Designing a minibinder against a nuclear transport factor 2 family protein

A surface that mixes greasy side chains with exposed backbone poses a double problem: a binder must cover the nonpolar patches while compensating any polar groups that it cuts off from water. This site, on a nuclear transport factor 2 family protein from Rhizorhabdus, is such a surface, built from a helix, several strands and their neighbouring loops.

The target sequence is: MAALTACSVEERGALEAVAIAYCRAVDRIGDVDGVLDLFTPDAVYDLSGIGMGEFAGHEGIRGFFEAAFPTMTHAAHYVSNFAVLAFDGPSAEAEGYVHAFARNVDGSMIDVKACYRFAFALDDAGWKISGLSIRLLLPPAS

The starting minibinder, 64 residues long, is: SFSGMTISEKRKEILKLLKELVDSGNFDGAHFMYNVTTKIIDKTSDDDLQSMLEFIEEQLELSK

Computed backbone of the complex, before any changes:
């Protein structure tokens, strides 16, 4: 039944480019507007999968990054294994594995292995993130 | 269990347990979580505070 993905190579590349732009924007540390420009105004940034709660809209996302960026001195997010999960013209869903590591201002390190789930919406300026959720790839060792 | 705790009690418990989580090494994002939480915890909703406690408990295996 129903057509599955109709996502072209070009469209897949455009979606992945937004995910990479997100990683690079966050890695610049302090460029809150550069991060927000990648999200739709009413996007949901859902960090509950790493215990941080949910941040709604540009206002919520700004509040999160304004709190987070001063805590770090260096960051790198590596996105890989990008897969388009759904494609319906003006909207799409994808996921990617993200290895996120950073150095905190106190010298301690962050080293998180996670799966990011992206919801995308197409507007006049191109694809934007309408939802982003994070879950851990490696649960606690039992 | 965290059931029945006030918002103020949840905030105190979260900060205490996050310090333990950092020291345990059980969650590689613990330093990030601790550092950000100290800045936003006064504006964090009761539902999010409850979710944080449940997440930390899971990482520390408090509820075996």
């Amino acid at each position: 039944m129903a057509a599955l993905t109709a996502c072209s190579v070009e469209e897949r590349g455009a979606l992945e480019a937004v995910a990479i732009a997100y990683c690079r924007a966050v890695d610049r540390i302090g460029d809150v507007d550069g991060v927000l420009d990648l999200f739709t105004p009413d996007a949901v940034y859902d960090l509950s999968g790493i215990g941080m709660g949910e941040f709604a809209g540009h206002e919520g996302i700004r509040g999160f990054f304004e709190a987070a960026f001063p805590t770090m001195t260096h960051a790198a997010h590596y996105v890989s294994n990008f897969a388009v999960l759904a494609f319906d013209g003006p909207s799409a869903e994808a996921e990617g594995y993200v290895h996120a590591f950073a150095r905190n201002v106190d010298g301690s390190m962050i080293d998180v292995k996670a799966c990011y789930r992206f919801a995308f919406a197409l507007d006049d300026a191109g694809w934007k993130i309408s939802g982003l959720s994070i879950r851990l790839l490696l649960p606690p060792a039992s | 269990s965290f059931s029945g705790m006030t918002i103020s009690e949840k905030r105190k418990e979260i900060l205490k347990l996050l310090k333990e989580l950092v020291d345990s090494g059980n969650f590689d994002g613990a330093h990030f979580m601790y550092n950000v939480t100290t800045k936003i915890i006064d504006k964090t909703s009761d539902d999010d505070l409850q979710s944080m406690l449940e997440f930390i408990e899971e990482q520390l295996e408090l509820s075996k």

All structures and binding effects described here are computed predictions, and none is a laboratory measurement. The binder meets the target through its second and third helices and the loop before helix 2. Each candidate is made from, and compared with, the best design so far, called the template. Edits always refer to binder residues.

We begin with H31S/V36L in helix 2, where H31 rests against target S108 and V36 sits among target M52, F64 and A68. The candidate ranks far worse, and no reliable bound arrangement emerges. Leucine may crowd a space suited to valine, or serine may cover too little, but the pair cannot be separated.

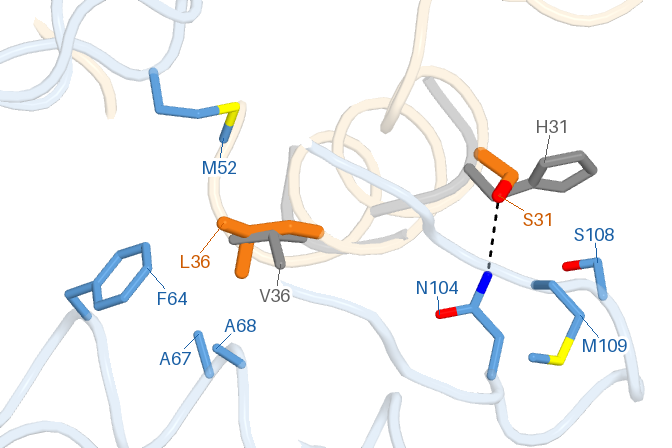
V36L and H31S are shown with old side chains in gray, new ones in orange, and target residues including M52, F64, A68 and S108 in blue. Each close-up shows one of several predicted models, with close polar atoms joined by dashes; the discussion ignores those that don't recur across predictions.

F27W/F55H changes loop residue F27, which touches target L136, and binder F55 in helix 3, which covers target I50, G51 and L136. The predicted effect is strongly negative, and the binder cannot be placed with confidence. Polar histidine may suit this nonpolar patch poorly, and tryptophan may be too bulky beside it.

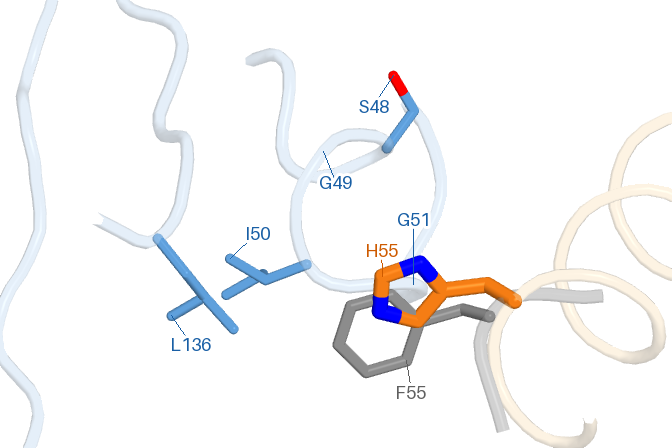
F55H is shown beside target I50, G51 and L136.

F32A/Q59E replaces F32 in helix 2, lying against target F64, A68 and I110, and Q59 in helix 3, against target P140. This is expected to hurt greatly, and the complex becomes uncertain. Losing a ring that bridges the target's helix and strand is a plausible cause, though the new charge may contribute.

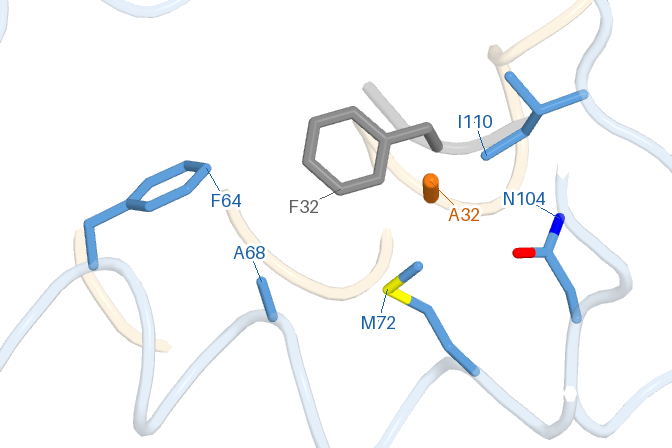
F32A is shown among target F64, A68, M72 and I110.

In G29N/Q59M, the helix 2 glycine only grazes target I110 and V112, while Q59 meets target P140. The candidate ranks better and becomes the template. N29 now reaches target V112 and M59 stays on P140. Binder F27 and F32 gain contacts with target P140 and M52 respectively, although binder D28 loses its backbone hydrogen bond to target D111. Fuller packing probably helps, through either edit or both.

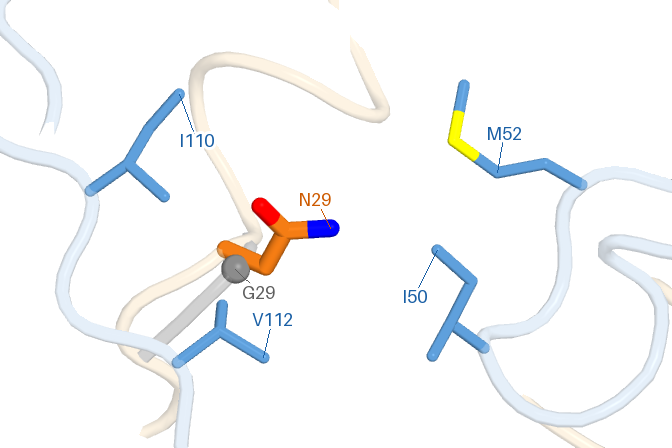
G29N is shown near target I110 and V112.

D28V removes a loop aspartate that forms a salt bridge with target K113 but also lies against the like-charged target D111. The predicted effect is about neutral, so the template stays. Valine still touches D111, and relief from repulsion may roughly cancel the lost salt bridge.

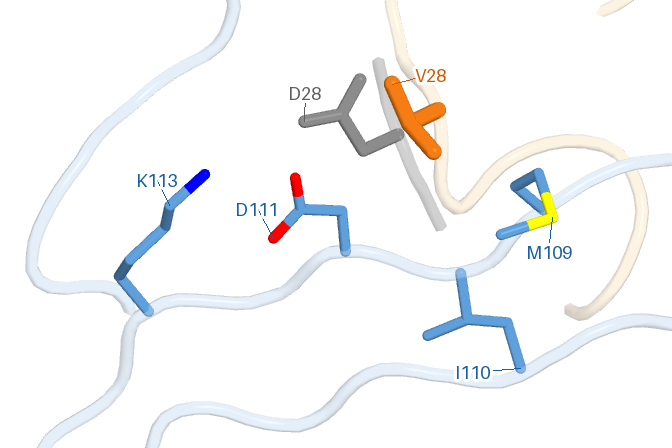
D28V is shown with target M109, D111 and K113.

I40L/D48L alters I40 in helix 2, which contacts target F55, and D48 in helix 3, which lies on target G53 and hydrogen-bonds to the backbone of target E54. It ranks worse. L40 keeps its contact and adds target A67, whereas L48 keeps G53 without the hydrogen bond. That loss may outweigh the gains, which include a backbone bond between binder N26 and target A141.

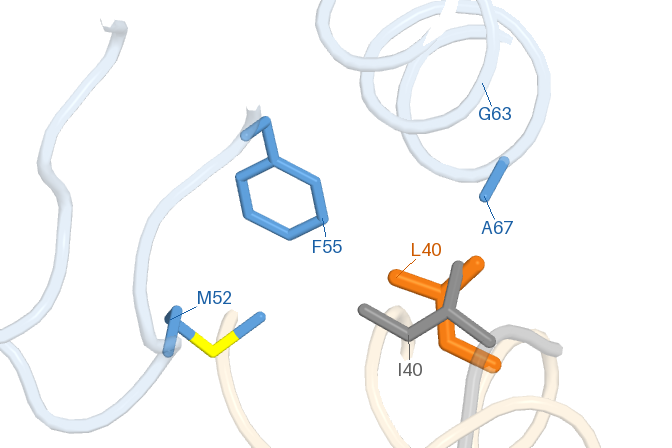
I40L is shown beside target F55 and A67.

N26K/D28V changes N26, a loop residue that just brushes target P140, along with the aspartate beside target D111 and K113. The pair is expected to help, and both edits are carried forward. K26 has no lasting contact, and V28 lies on target M109. Binder N29, N35 and K39 gain hydrogen bonds to the target's D111 backbone, D106 and A67 backbone respectively, while some packing is lost, including binder F27 on target L136. Since D28V alone is neutral, lysine appears to matter in this combination, perhaps indirectly through the shape of the loop.

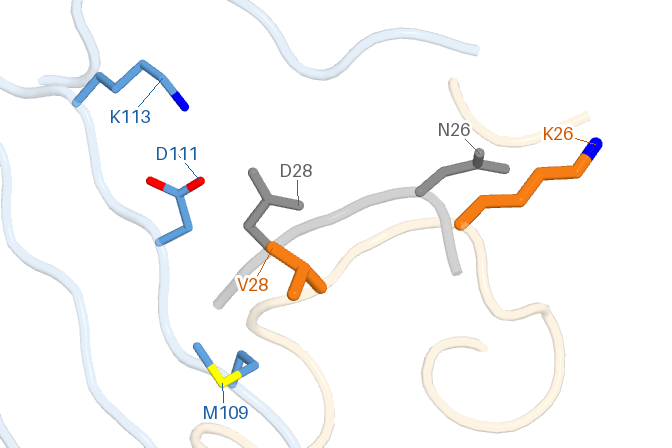
D28V and N26K are shown with target M109, D111 and K113.

D48S shortens the helix 3 aspartate that touches target G53 and bonds to the E54 backbone. The predicted effect is positive, and serine enters the template. The hydrogen bond survives, and binder M52 now reaches target G53. A small neutral group probably keeps the bond without placing negative charge near the target's glutamate.

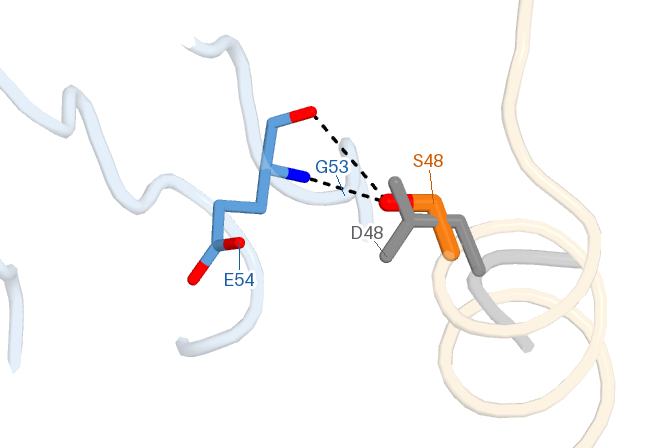
D48S is shown next to target G53 and E54.

S48H then replaces that serine, the partner of the target's E54 backbone. This candidate ranks worse. Histidine leans on E54 but makes no hydrogen bond, which suggests, as the leucine candidate does, that packing is a poor substitute for the bond here.

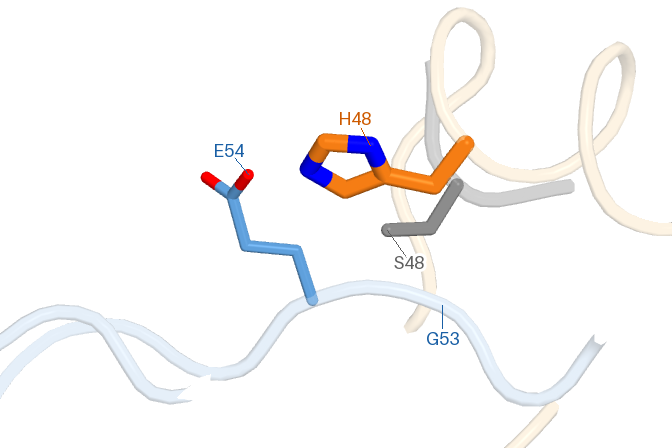
S48H is shown next to target G53 and E54.

I40G removes the helix 2 side chain that meets target F55. The edit is expected to hurt. Glycine makes no stable contact, and binder K39 loses its bond to the backbone of target A67. Lost nonpolar coverage and a more flexible helix are both likely costs.

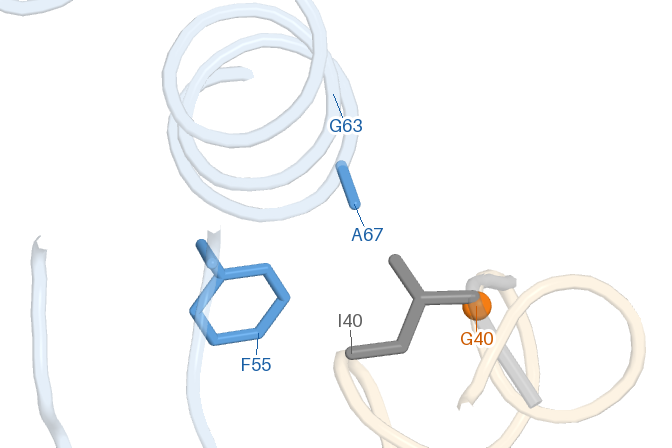
I40G is shown with target F55, G63 and A67.

M52W enlarges the binder's helix 3 methionine, which lies against the target's own M52 and G53. It ranks far worse. Tryptophan keeps those contacts, touches target G51 and hydrogen-bonds to its backbone. The contacts do not explain the drop, though a large rigid ring may fit awkwardly.

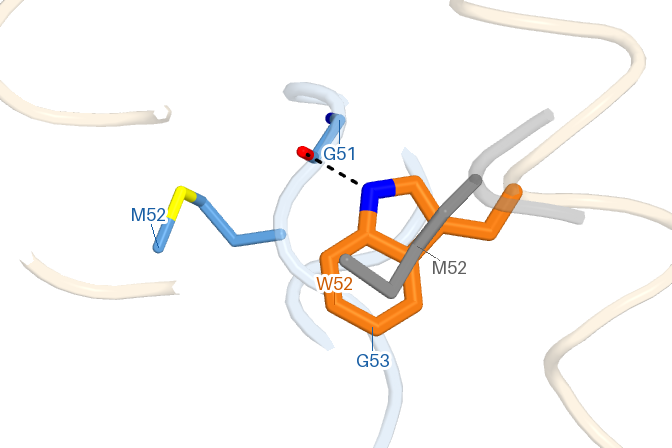
M52W is shown against target G51, M52 and G53.

F27L/M52R changes the loop phenylalanine on target P140 and the same methionine on target M52 and G53. The predicted effect is strongly negative. L27 stays on P140, and arginine adds packing and a backbone hydrogen bond at target G51. Elsewhere, binder N29 loses its bond to target D111 and binder F32 leaves target M72. Burying a charge may be costly, but either edit could be responsible.

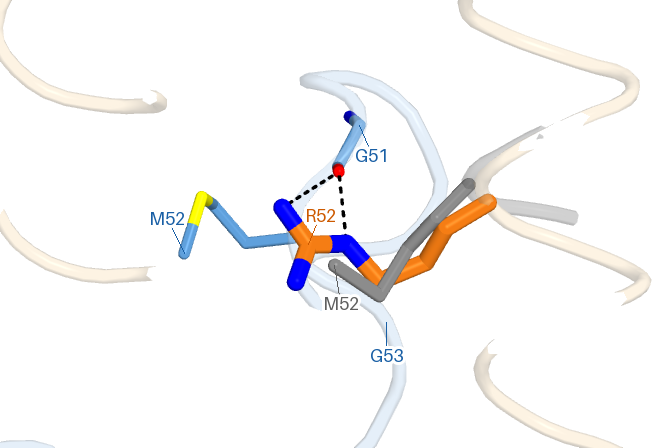
M52R is shown against target G51, M52 and G53.

M52F puts a phenyl ring in place of the methionine touching target M52 and G53. This is expected to hurt greatly. The ring contacts target G51 and M52, binder M33 loses its hold on both, and binder S48 loses its bond to target E54. Taken together, the replacements suggest that this spot suits a slim, flexible, uncharged chain.

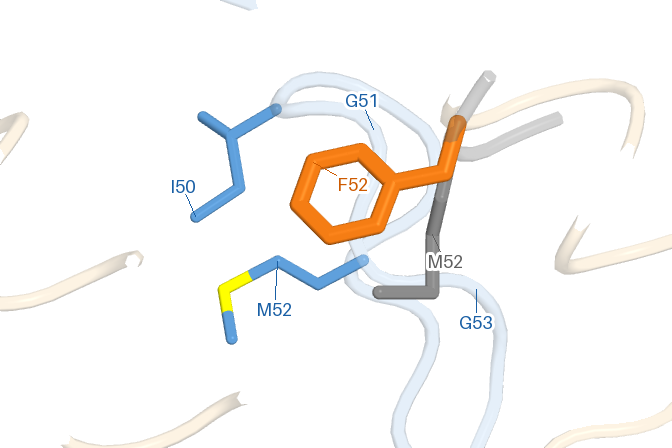
M52F is shown with target I50, G51, M52 and G53.

N35Y/K39L edits helix 2, where N35 hydrogen-bonds to target D106, and K39 lies along target A67 and bonds to its backbone. The candidate ranks far worse. Tyrosine still bonds to D106 and packs against it and target T71, while leucine only touches A67. The missing lysine bond or the bulk of tyrosine may matter, but the contacts hardly account for so large a fall.

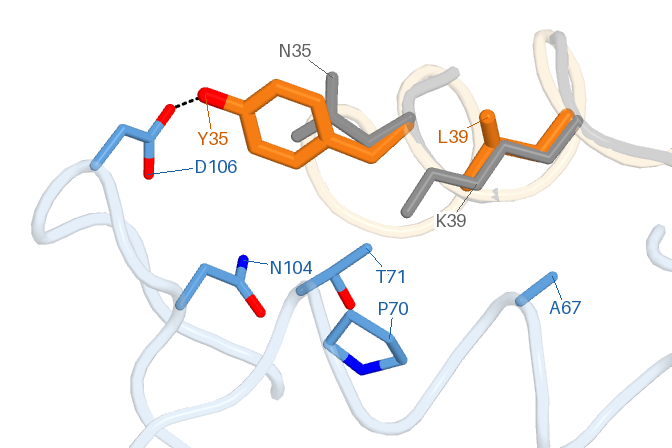
N35Y and K39L are shown near target A67, T71 and D106.

N29Q/F32V lengthens N29, which bonds to the backbone of target D111, and shrinks F32, now against target F64, A68, M72 and I110. The predicted effect is strongly negative, with no trustworthy placement of the binder. As with alanine, a small residue at position 32 may leave a gap, although neither substitution is tested alone.

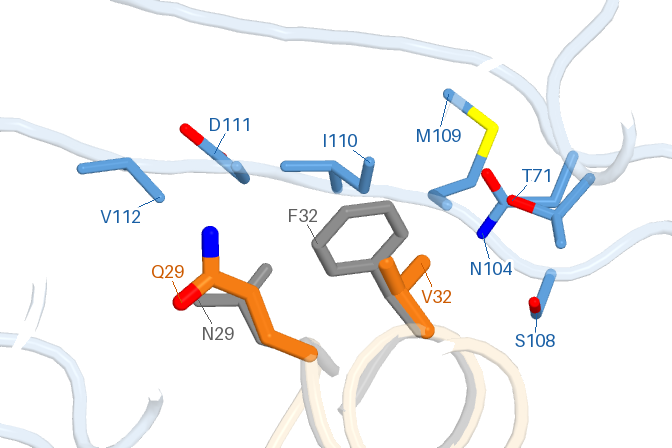
F32V and N29Q, laid onto the earlier design's pose, are shown near target T71, I110 and D111.

F27N/Q50I replaces the loop ring on target P140 and a helix 3 glutamine with no persistent target contact. It ranks better, and both edits are kept. N27 still touches P140, binder I50 stays off the target, and binder V28 gains packing and a backbone-to-backbone hydrogen bond with target A141. The smaller residue may let the loop settle, but an indirect effect of isoleucine remains possible.

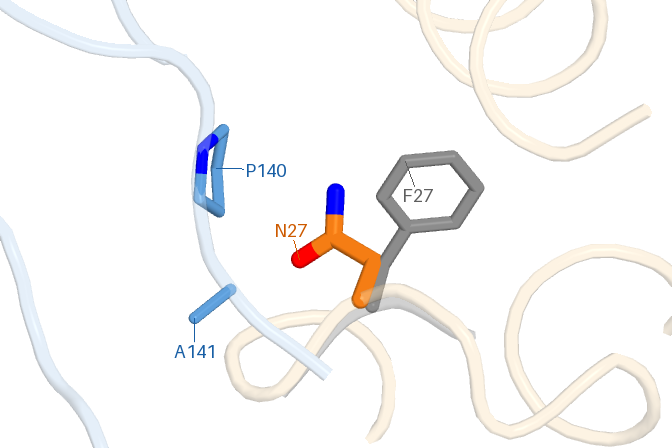
F27N is shown beside target P140 and A141.

This candidate is the overall best. It carries N26K/F27N/D28V/G29N/D48S/Q50I/Q59M, ranks far better than the start, and has a confidently predicted interface.

Its sequence is: SFSGMTISEKRKEILKLLKELVDSGKNVNAHFMYNVTTKIIDKTSDDSLISMLEFIEEMLELSK

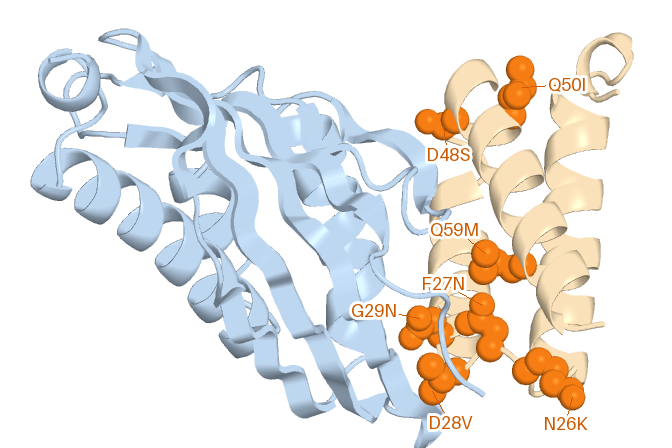
The whole final complex is shown with the target in pale blue, the binder in pale orange, and side chains that differ from the start as orange spheres.

The predictions favor a nonpolar centre of closely matched shape. On helix 2, binder F32 lies against target A68, M72 and I110, while binder M33, V36 and I40 cover the patch around target M52, F55 and F64. On helix 3, binder M52 and F55 cover the target stretch from G49 to G53, and binder M59 meets target P140. Single edits support isoleucine at 40 and methionine at 52, whereas the case for valine at 36 and phenylalanine at 32 and 55 rests on paired edits.

Around that centre, the predictions favor hydrogen-bonding side chains: binder N29, K39 and a small neutral S48 for the target's backbone, and binder N35 for target D106. They disfavor stripping away central side chains, placing rings or arginine at binder position 52, and trading these hydrogen bonds for bulk.